The target is a PemK/MazF family toxin from a type II toxin-antitoxin system of a Euryarchaeota archaeon. The site considered here comprised several strand residues, an adjoining loop and a short helical stretch, and the binder was a three-helix miniprotein of 76 residues. No binding measurements enter this account; every structure and every effect is a prediction.

Target sequence: MPLRPGSLITIPFPFTDLTAVKRRPALILIVQGEDLVVCGVTSKVSRRRDAVPLDHRGMAEGRLPAQSEVRPLKLFTIHRALIHTRVGRVSDNTFRRVVALLISSLRRGQGSGRSN

Starting binder sequence: SREEYKRKLKKMKKHIEKLEKEVKKKGATKELLEKLEDAYYAALMYIHLYGDDEEDYKLFRKLAKKAAEVSKKLEQ

Modelled complex:
């Protein structure tokens, strides 16, 4: 499964003891060489204005374990070697909604997206 | 701090070394490989977040290769 914008992956985050990890889903927004710009995905659905719902209908490939939401403003960059697993790919429609929310939030300088 | 970073990284490296020795001694069981995989990825993320010199980047690359090898074994 190729790494490209719209790919859904898991990223390892160490616990405080630094010997175990928890794995959290993330959505790839940009691929730039060895670096990936990603945003957070969570199953703790809040229905926030700055979040995009993600369920099985929003997946083009792969499976979600639970109904989730994408949080476009929870941005970070990782090295591609940090990808633990490749979960799948979101639909083009879901990806476009994520990008639109991110762009509108950046233009306003605020987290209240239009998708509300 | 840089000092706290180096201290914690040293502890993570010692934990990895202990697990690697255990794998050599007892064999590559699924449980031991999973612990080793977690230890590798914990160190990789820590270096990614807080590392900043050539030694850190060399270690990152070395651990990334080892993590990929363990993950491949776990897929079998």
């Amino acid at each position: 499964m190729p790494l490209r914008p719209g790919s859904l992956i898991t990223i390892p985050f160490p616990f405080t003891d630094l010997t175990a990890v928890k794995r959290r889903p993330a959505l790839i927004l940009i691929v730039q060489g060895e670096d990936l710009v990603v945003c957070g995905v969570t199953s703790k659905v809040s229905r926030r204005r700055d979040a995009v719902p993600l369920d099985h209908r929003g997946m083009a490939e792969g499976r979600l374990p639970a109904q989730s939401e994408v949080r476009p403003l929870k941005l970070f960059t990782i090295h591609r070697a940090l990808i633990h697993t490749r979960v799948g790919r979101v639909s083009d429609n879901t990806f476009r909604r994520v990008v639109a929310l991110l762009i509108s939030s950046l233009r306003r300088g605020q987290g209240s997206g239009r998708s509300n | 701090s840089r000092e706290e970073y180096k201290r914690k990284l040293k502890k993570m490296k010692k934990h990895i070394e202990k697990l690697e020795k255990e794998v050599k001694k007892k064999g590559a069981t699924k449980e031991l490989l999973e612990k080793l995989e977690d230890a590798y990825y914990a160190a990789l993320m820590y270096i990614h977040l807080y590392g900043d010199d050539e030694e850190d980047y060399k270690l990152f690359r070395k651990l990334a290769k080892k993590a990929a090898e363990v993950s491949k074994k776990l897929e079998q």

In the starting model, the binder's first helix lay along the target loop, with K8 and M12 against target L18 and H15 against target T19. On the second helix, binder E37 and D38 formed salt bridges with target R23, while binder Y41, M45 and H48 spanned a surface that included target P12, P14, I78 and L82. From the third helix, binder F60 reached target H79, A81 and L82. All mutations below were in the binder, and each trial was built on the best design so far.

Trial 1 introduced L44F, and the variant was predicted to associate with the target far less readily than the starting design. The leucine, on the second helix, had only grazed target L82. With phenylalanine there, no reliable bound arrangement emerged, so its contacts could not be read. A rigid aromatic ring may have been hard to accommodate beside the target's helical stretch.

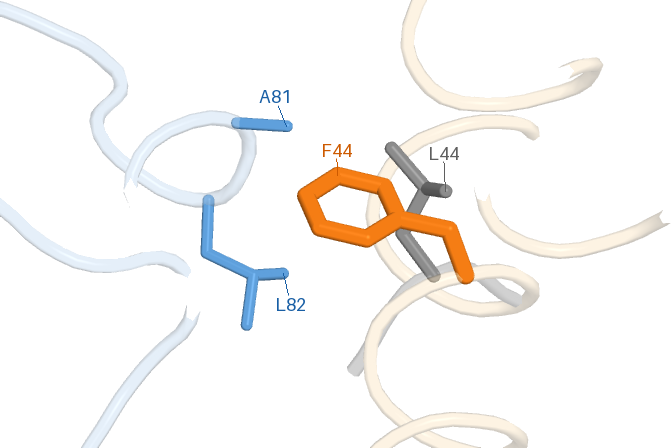
L44F overlaid on the starting design's pose near target A81 and L82, with the old side chain in gray, the new one in orange and target residues in blue. These views use one predicted model apiece and draw its polar contacts as dashes; the text goes by what most predictions agree on, which may be fewer bonds.

In trial 2, A42L sent predicted affinity sharply down. Binder A42, also on the second helix, lay just within reach of target P14, L18, A20 and V21, and the leucine variant could not be placed on the target with confidence. An alanine with such close neighbors may already fill the available space, so light contact need not imply room to grow.

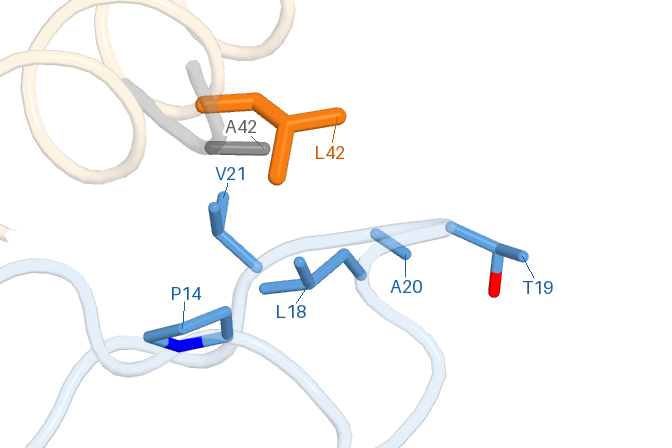
A42L with target P14, L18, T19, A20 and V21.

Trial 3, M12A, was predicted to favor binding. Alanine still touched target L18, as methionine had, but the surrounding contacts changed. Binder K8 gained a hydrogen bond to the backbone of target T16, binder A42 settled against target L18, and binder D38 shifted from target V21 to A20, while binder M45 lost touch with target F13. The smaller side chain probably let the target loop sit closer to the binder's first two helices. M12A was carried forward.

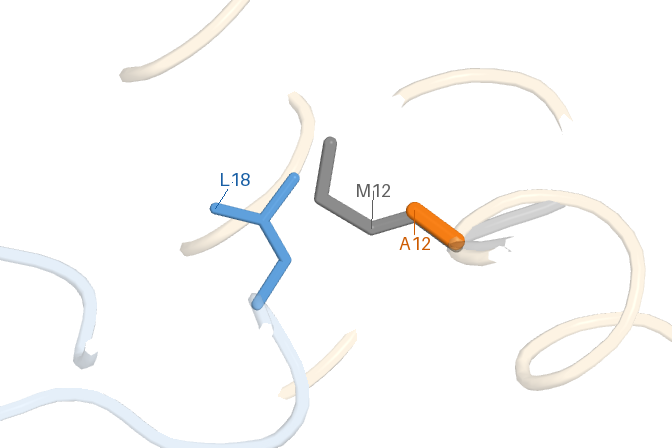
M12A beside target L18.

The Y41L variant of trial 4 was expected to associate about as readily as the best design so far. The tyrosine had rested against target P12, L82 and H84, and leucine kept P12 and H84. The salt bridge from binder E37 to target R23 also disappeared. A smaller nonpolar side chain thus seemed adequate here, but it offered no advantage and was not retained.

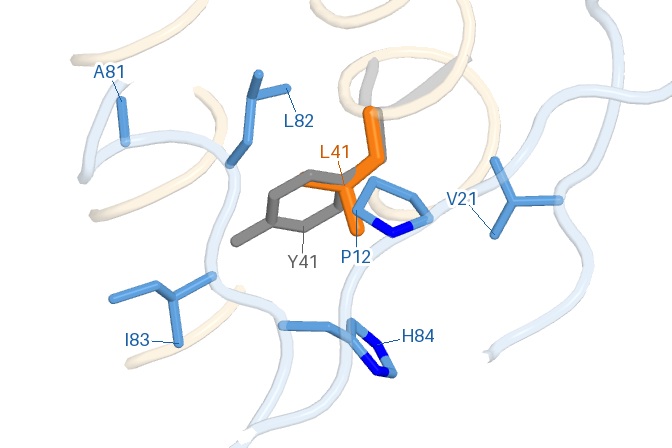
Y41L with target P12, V21, A81, L82, I83 and H84.

In trial 5, Y41L/Y46F lowered predicted affinity. Position 41 behaved as before, the E37 salt bridge was again absent, and phenylalanine at position 46 still met target L18. However, binder K8 lost both its hydrogen bond to target T16 and its contact with L18. Since Y41L alone had been neutral, the decline pointed to Y46F, at least in this combination. The tyrosine hydroxyl may have helped organize the binder around the loop. The pair was discarded.

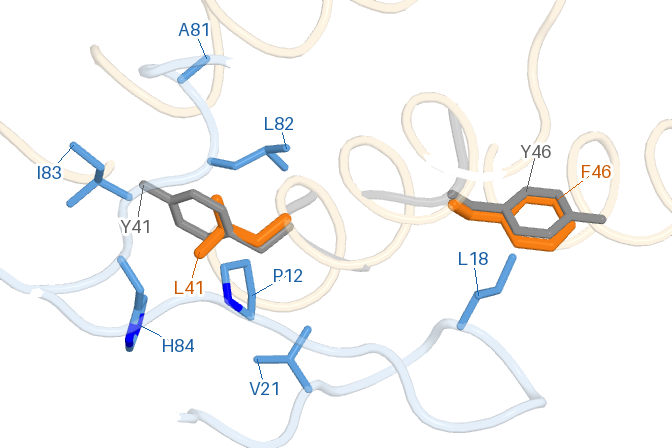
Y41L/Y46F with target P12, L18, V21, A81, L82, I83 and H84.

Trial 6, H15Y, had a neutral influence on predicted binding. Tyrosine lay against target T19 just as histidine had, suggesting that either ring could cover this part of the loop. The salt bridge between binder E37 and target R23 vanished once more without evident cost. Histidine was kept.

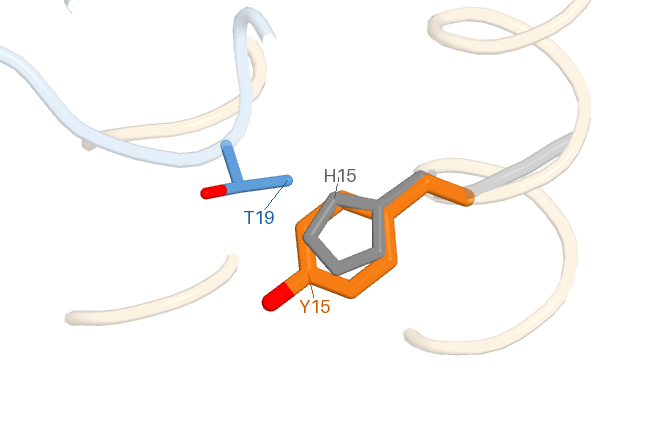
H15Y beside target T19.

With A64E, in trial 7, the binder was predicted to associate about as readily as the best design so far. On the third helix, glutamate turned a marginal contact with target A81 into a fuller one, and binder H48 gained contact with target H79. An alanine side chain offers a carboxylate no polar partner, which may explain why the added contact brought no benefit. The mutation was not adopted.

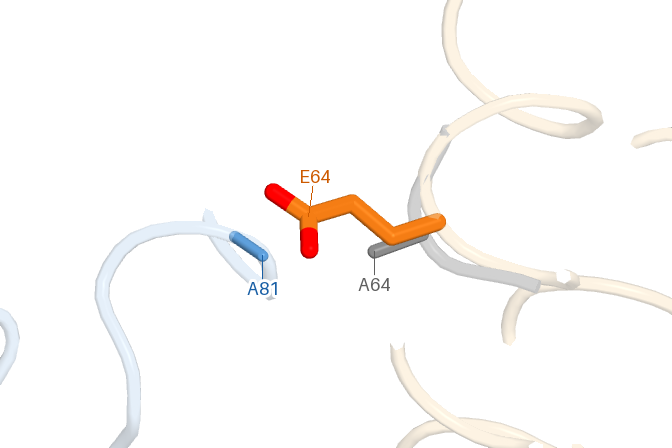
A64E beside target A81.

In trial 8, L44M raised predicted affinity. Where leucine had merely brushed target L82, methionine nestled against both A81 and L82. Its unbranched, flexible side chain could presumably follow a surface that leucine scarcely reached and that the phenylalanine of trial 1 fitted poorly. The design containing M12A/L44M became the best so far.

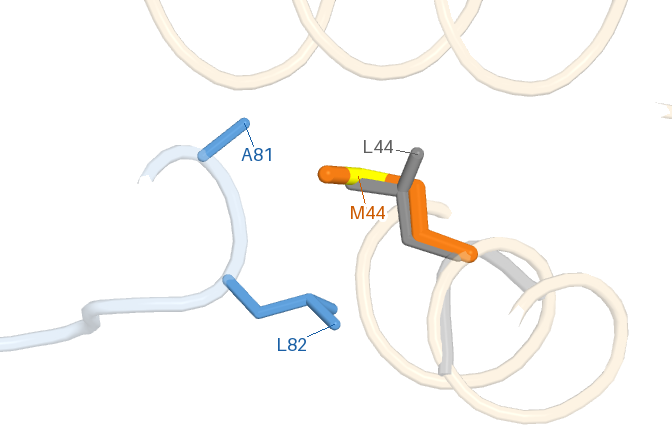
L44M with target A81 and L82.

Trial 9, Y41D/M44Y, was predicted to disfavor binding strongly. The original residues had together covered target P12, A81, L82 and H84, whereas the variant yielded no dependable model of the complex. Aspartate brought a charge to a largely nonpolar patch, and tyrosine put a ring where phenylalanine had already fared badly. Either could have been responsible, and neither was kept.

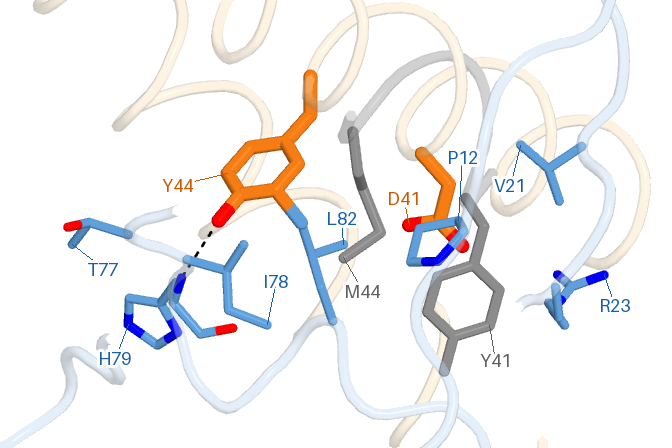
Y41D/M44Y with target P12, V21, R23, T77, I78, H79 and L82.

The A42Y variant of trial 10 was expected to associate far less readily than the best design so far. Binder A42 by now sat firmly against target L18, and with tyrosine in its place the binding geometry became uncertain. Aliphatic and aromatic enlargements had given the same result, supporting the inference that the loop left room for only a small side chain. Alanine remained.

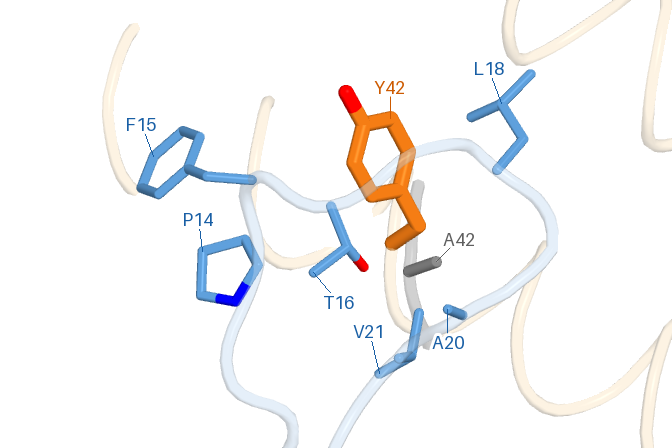
A42Y with target P14, F15, T16, L18, A20 and V21.

In trial 11, Y46R caused a large fall in predicted affinity. Arginine still reached target L18, but binder K8 lost its hydrogen bond to target T16, binder A12 parted from L18, and binder D38 parted from target A20. A flexible, charged side chain apparently could not support the wider fit to the loop as tyrosine did. The mutation was dropped.

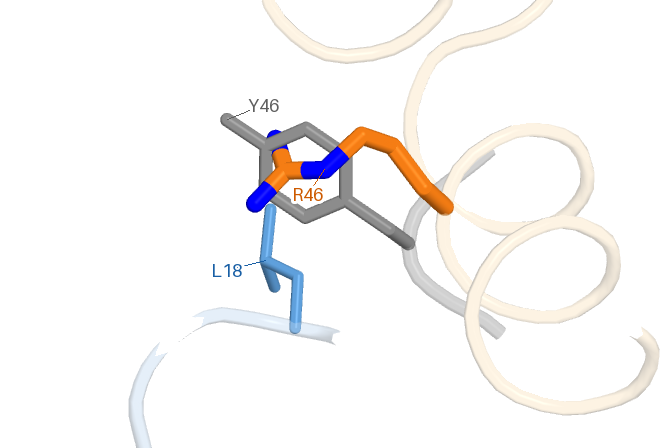
Y46R beside target L18.

Trial 12, E37Y/Y46L, was predicted to weigh heavily against binding. Tyrosine at position 37 gave up the salt bridge to target R23 but kept a hydrogen bond to target H84 and leaned against it, while binder Y41 lost its own contact with H84. Leucine at position 46 hardly reached target L18, and the hydrogen bond from binder K8 to target T16 was missing, as after the other replacements of Y46. That pattern cast suspicion on Y46L, although the two effects were not separated. Both mutations were set aside.

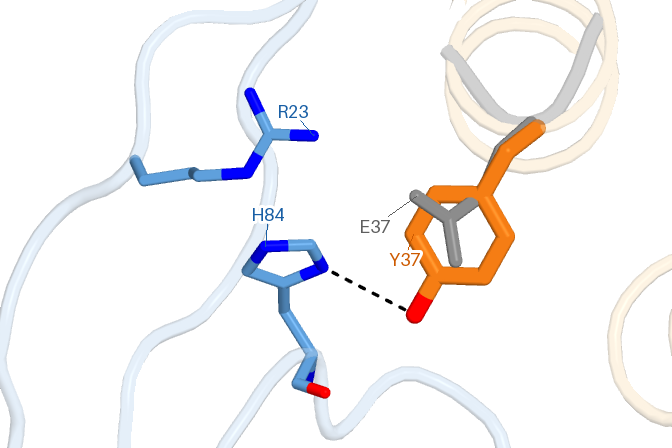
E37Y with target R23 and H84.

The F60Y variant of trial 13 was modelled as associating about as readily as the best design so far. The ring kept its contacts with target H79, A81 and L82, and the new hydroxyl formed a hydrogen bond to H79. Such a bond replaces interactions with water, so its net value can be small. Phenylalanine stayed.

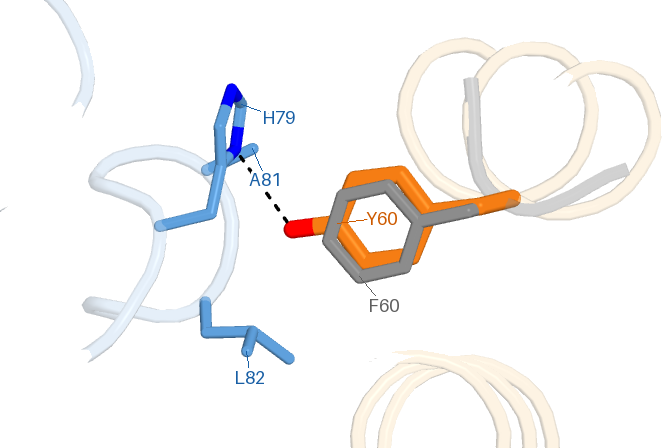
F60Y with target H79, A81 and L82.

In trial 14, E37L/D38E left predicted affinity essentially level. Leucine at position 37 made no lasting contact with the target. Glutamate at position 38 stayed against target A20 but exchanged the salt bridge with target R23 for a hydrogen bond to the backbone of target V21, and binder Y41 lost contact with target L82. Both salt bridges to R23 therefore seemed dispensable, though the new hydrogen bond may have compensated. The pair was not carried forward.

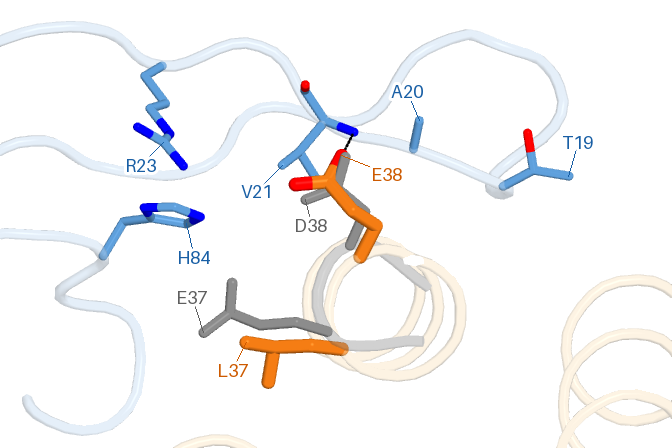
E37L/D38E with target T19, A20, V21, R23 and H84.

Trial 15, H48N/K72R, was predicted to promote binding. Histidine at position 48 had hydrogen-bonded to the backbone of target T77 and touched target I78 and L82. Asparagine preserved these interactions and also bonded to the backbone of target H79, as suits an amide that can both donate and accept hydrogen bonds. Binder M45 gained contact with target I11, while binder E37 lost its bond to target H84 and binder Y41 drew away from L82 and H84. Neither lysine nor arginine at position 72, on the third helix, engaged the target consistently. H48N was thus the likelier cause, but it was not tested alone. Both mutations joined the best design so far.

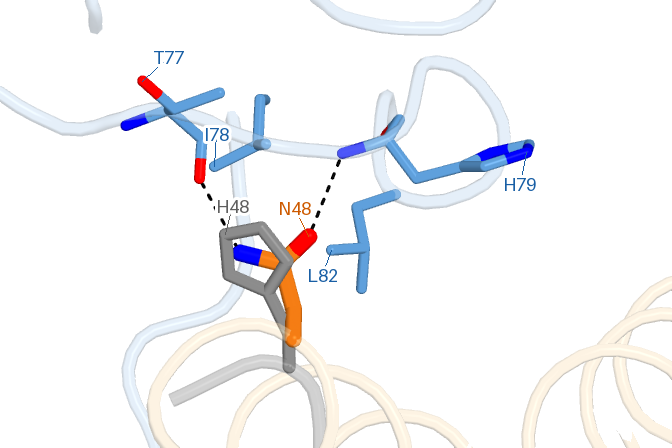
H48N with target T77, I78, H79 and L82.

With K73M, in trial 16, the expected association was about as ready as for the best design so far. Neither side chain at this third-helix position maintained contact with the target, consistent with the lack of effect. Lysine was retained.

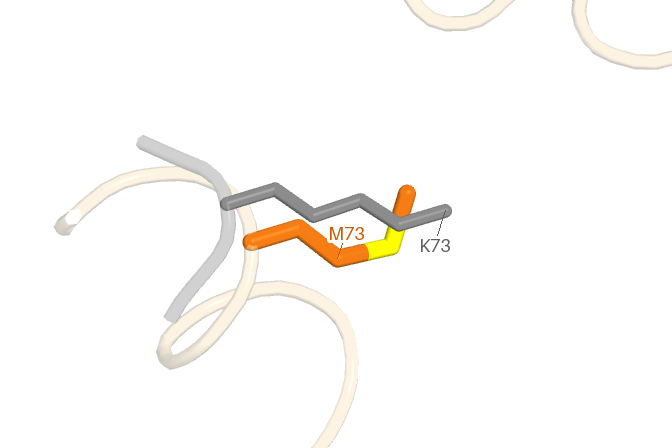
K73M, with no target residue near enough to be drawn.

In trial 17, M45V drove predicted affinity far down. Methionine had extended from the second helix to target I11, P12, P14, I78 and L82, whereas valine reached only P14 and L82. The shorter side chain probably left this hydrophobic patch underfilled, and its branching near the backbone is also less suited to a helix. The mutation was rejected.

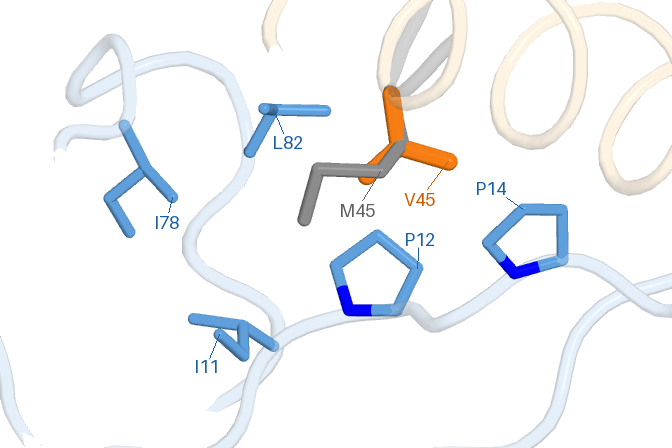
M45V with target I11, P12, P14, I78 and L82.

The best design overall was that of trial 15, carrying M12A/L44M/H48N/K72R. It was predicted to bind far better than the starting design, and its interface was modelled with confidence.

Final binder sequence: SREEYKRKLKKAKKHIEKLEKEVKKKGATKELLEKLEDAYYAAMMYINLYGDDEEDYKLFRKLAKKAAEVSRKLEQ

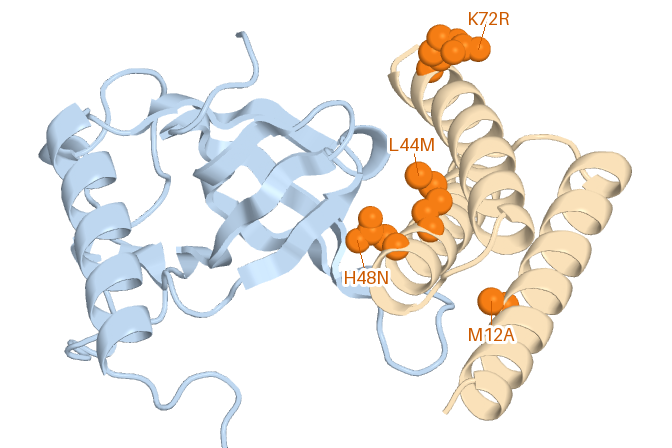
The final complex, with the target in pale blue, the binder in pale orange and the side chains that differ from the start as orange spheres.

Taken together, the predictions favored long, flexible nonpolar side chains at binder positions 44 and 45, with M45 covering target I11, P12, P14, I78 and L82, and M44 lying against A81 and L82. Beside them, the best design placed an asparagine at position 48 to meet the backbone of target T77 and H79, and an aromatic ring at position 60. Around target L18, the predictions favored small residues at binder positions 12 and 42 and tyrosine at 46, an arrangement in which binder K8 reached the backbone of target T16. Binder positions 15, 41, 64 and 73 tolerated the single substitutions tried, and the salt bridges to target R23 appeared optional. The changes to avoid, on these predictions, were enlarging A42, placing a ring at position 44, shortening M45 to valine and replacing Y46.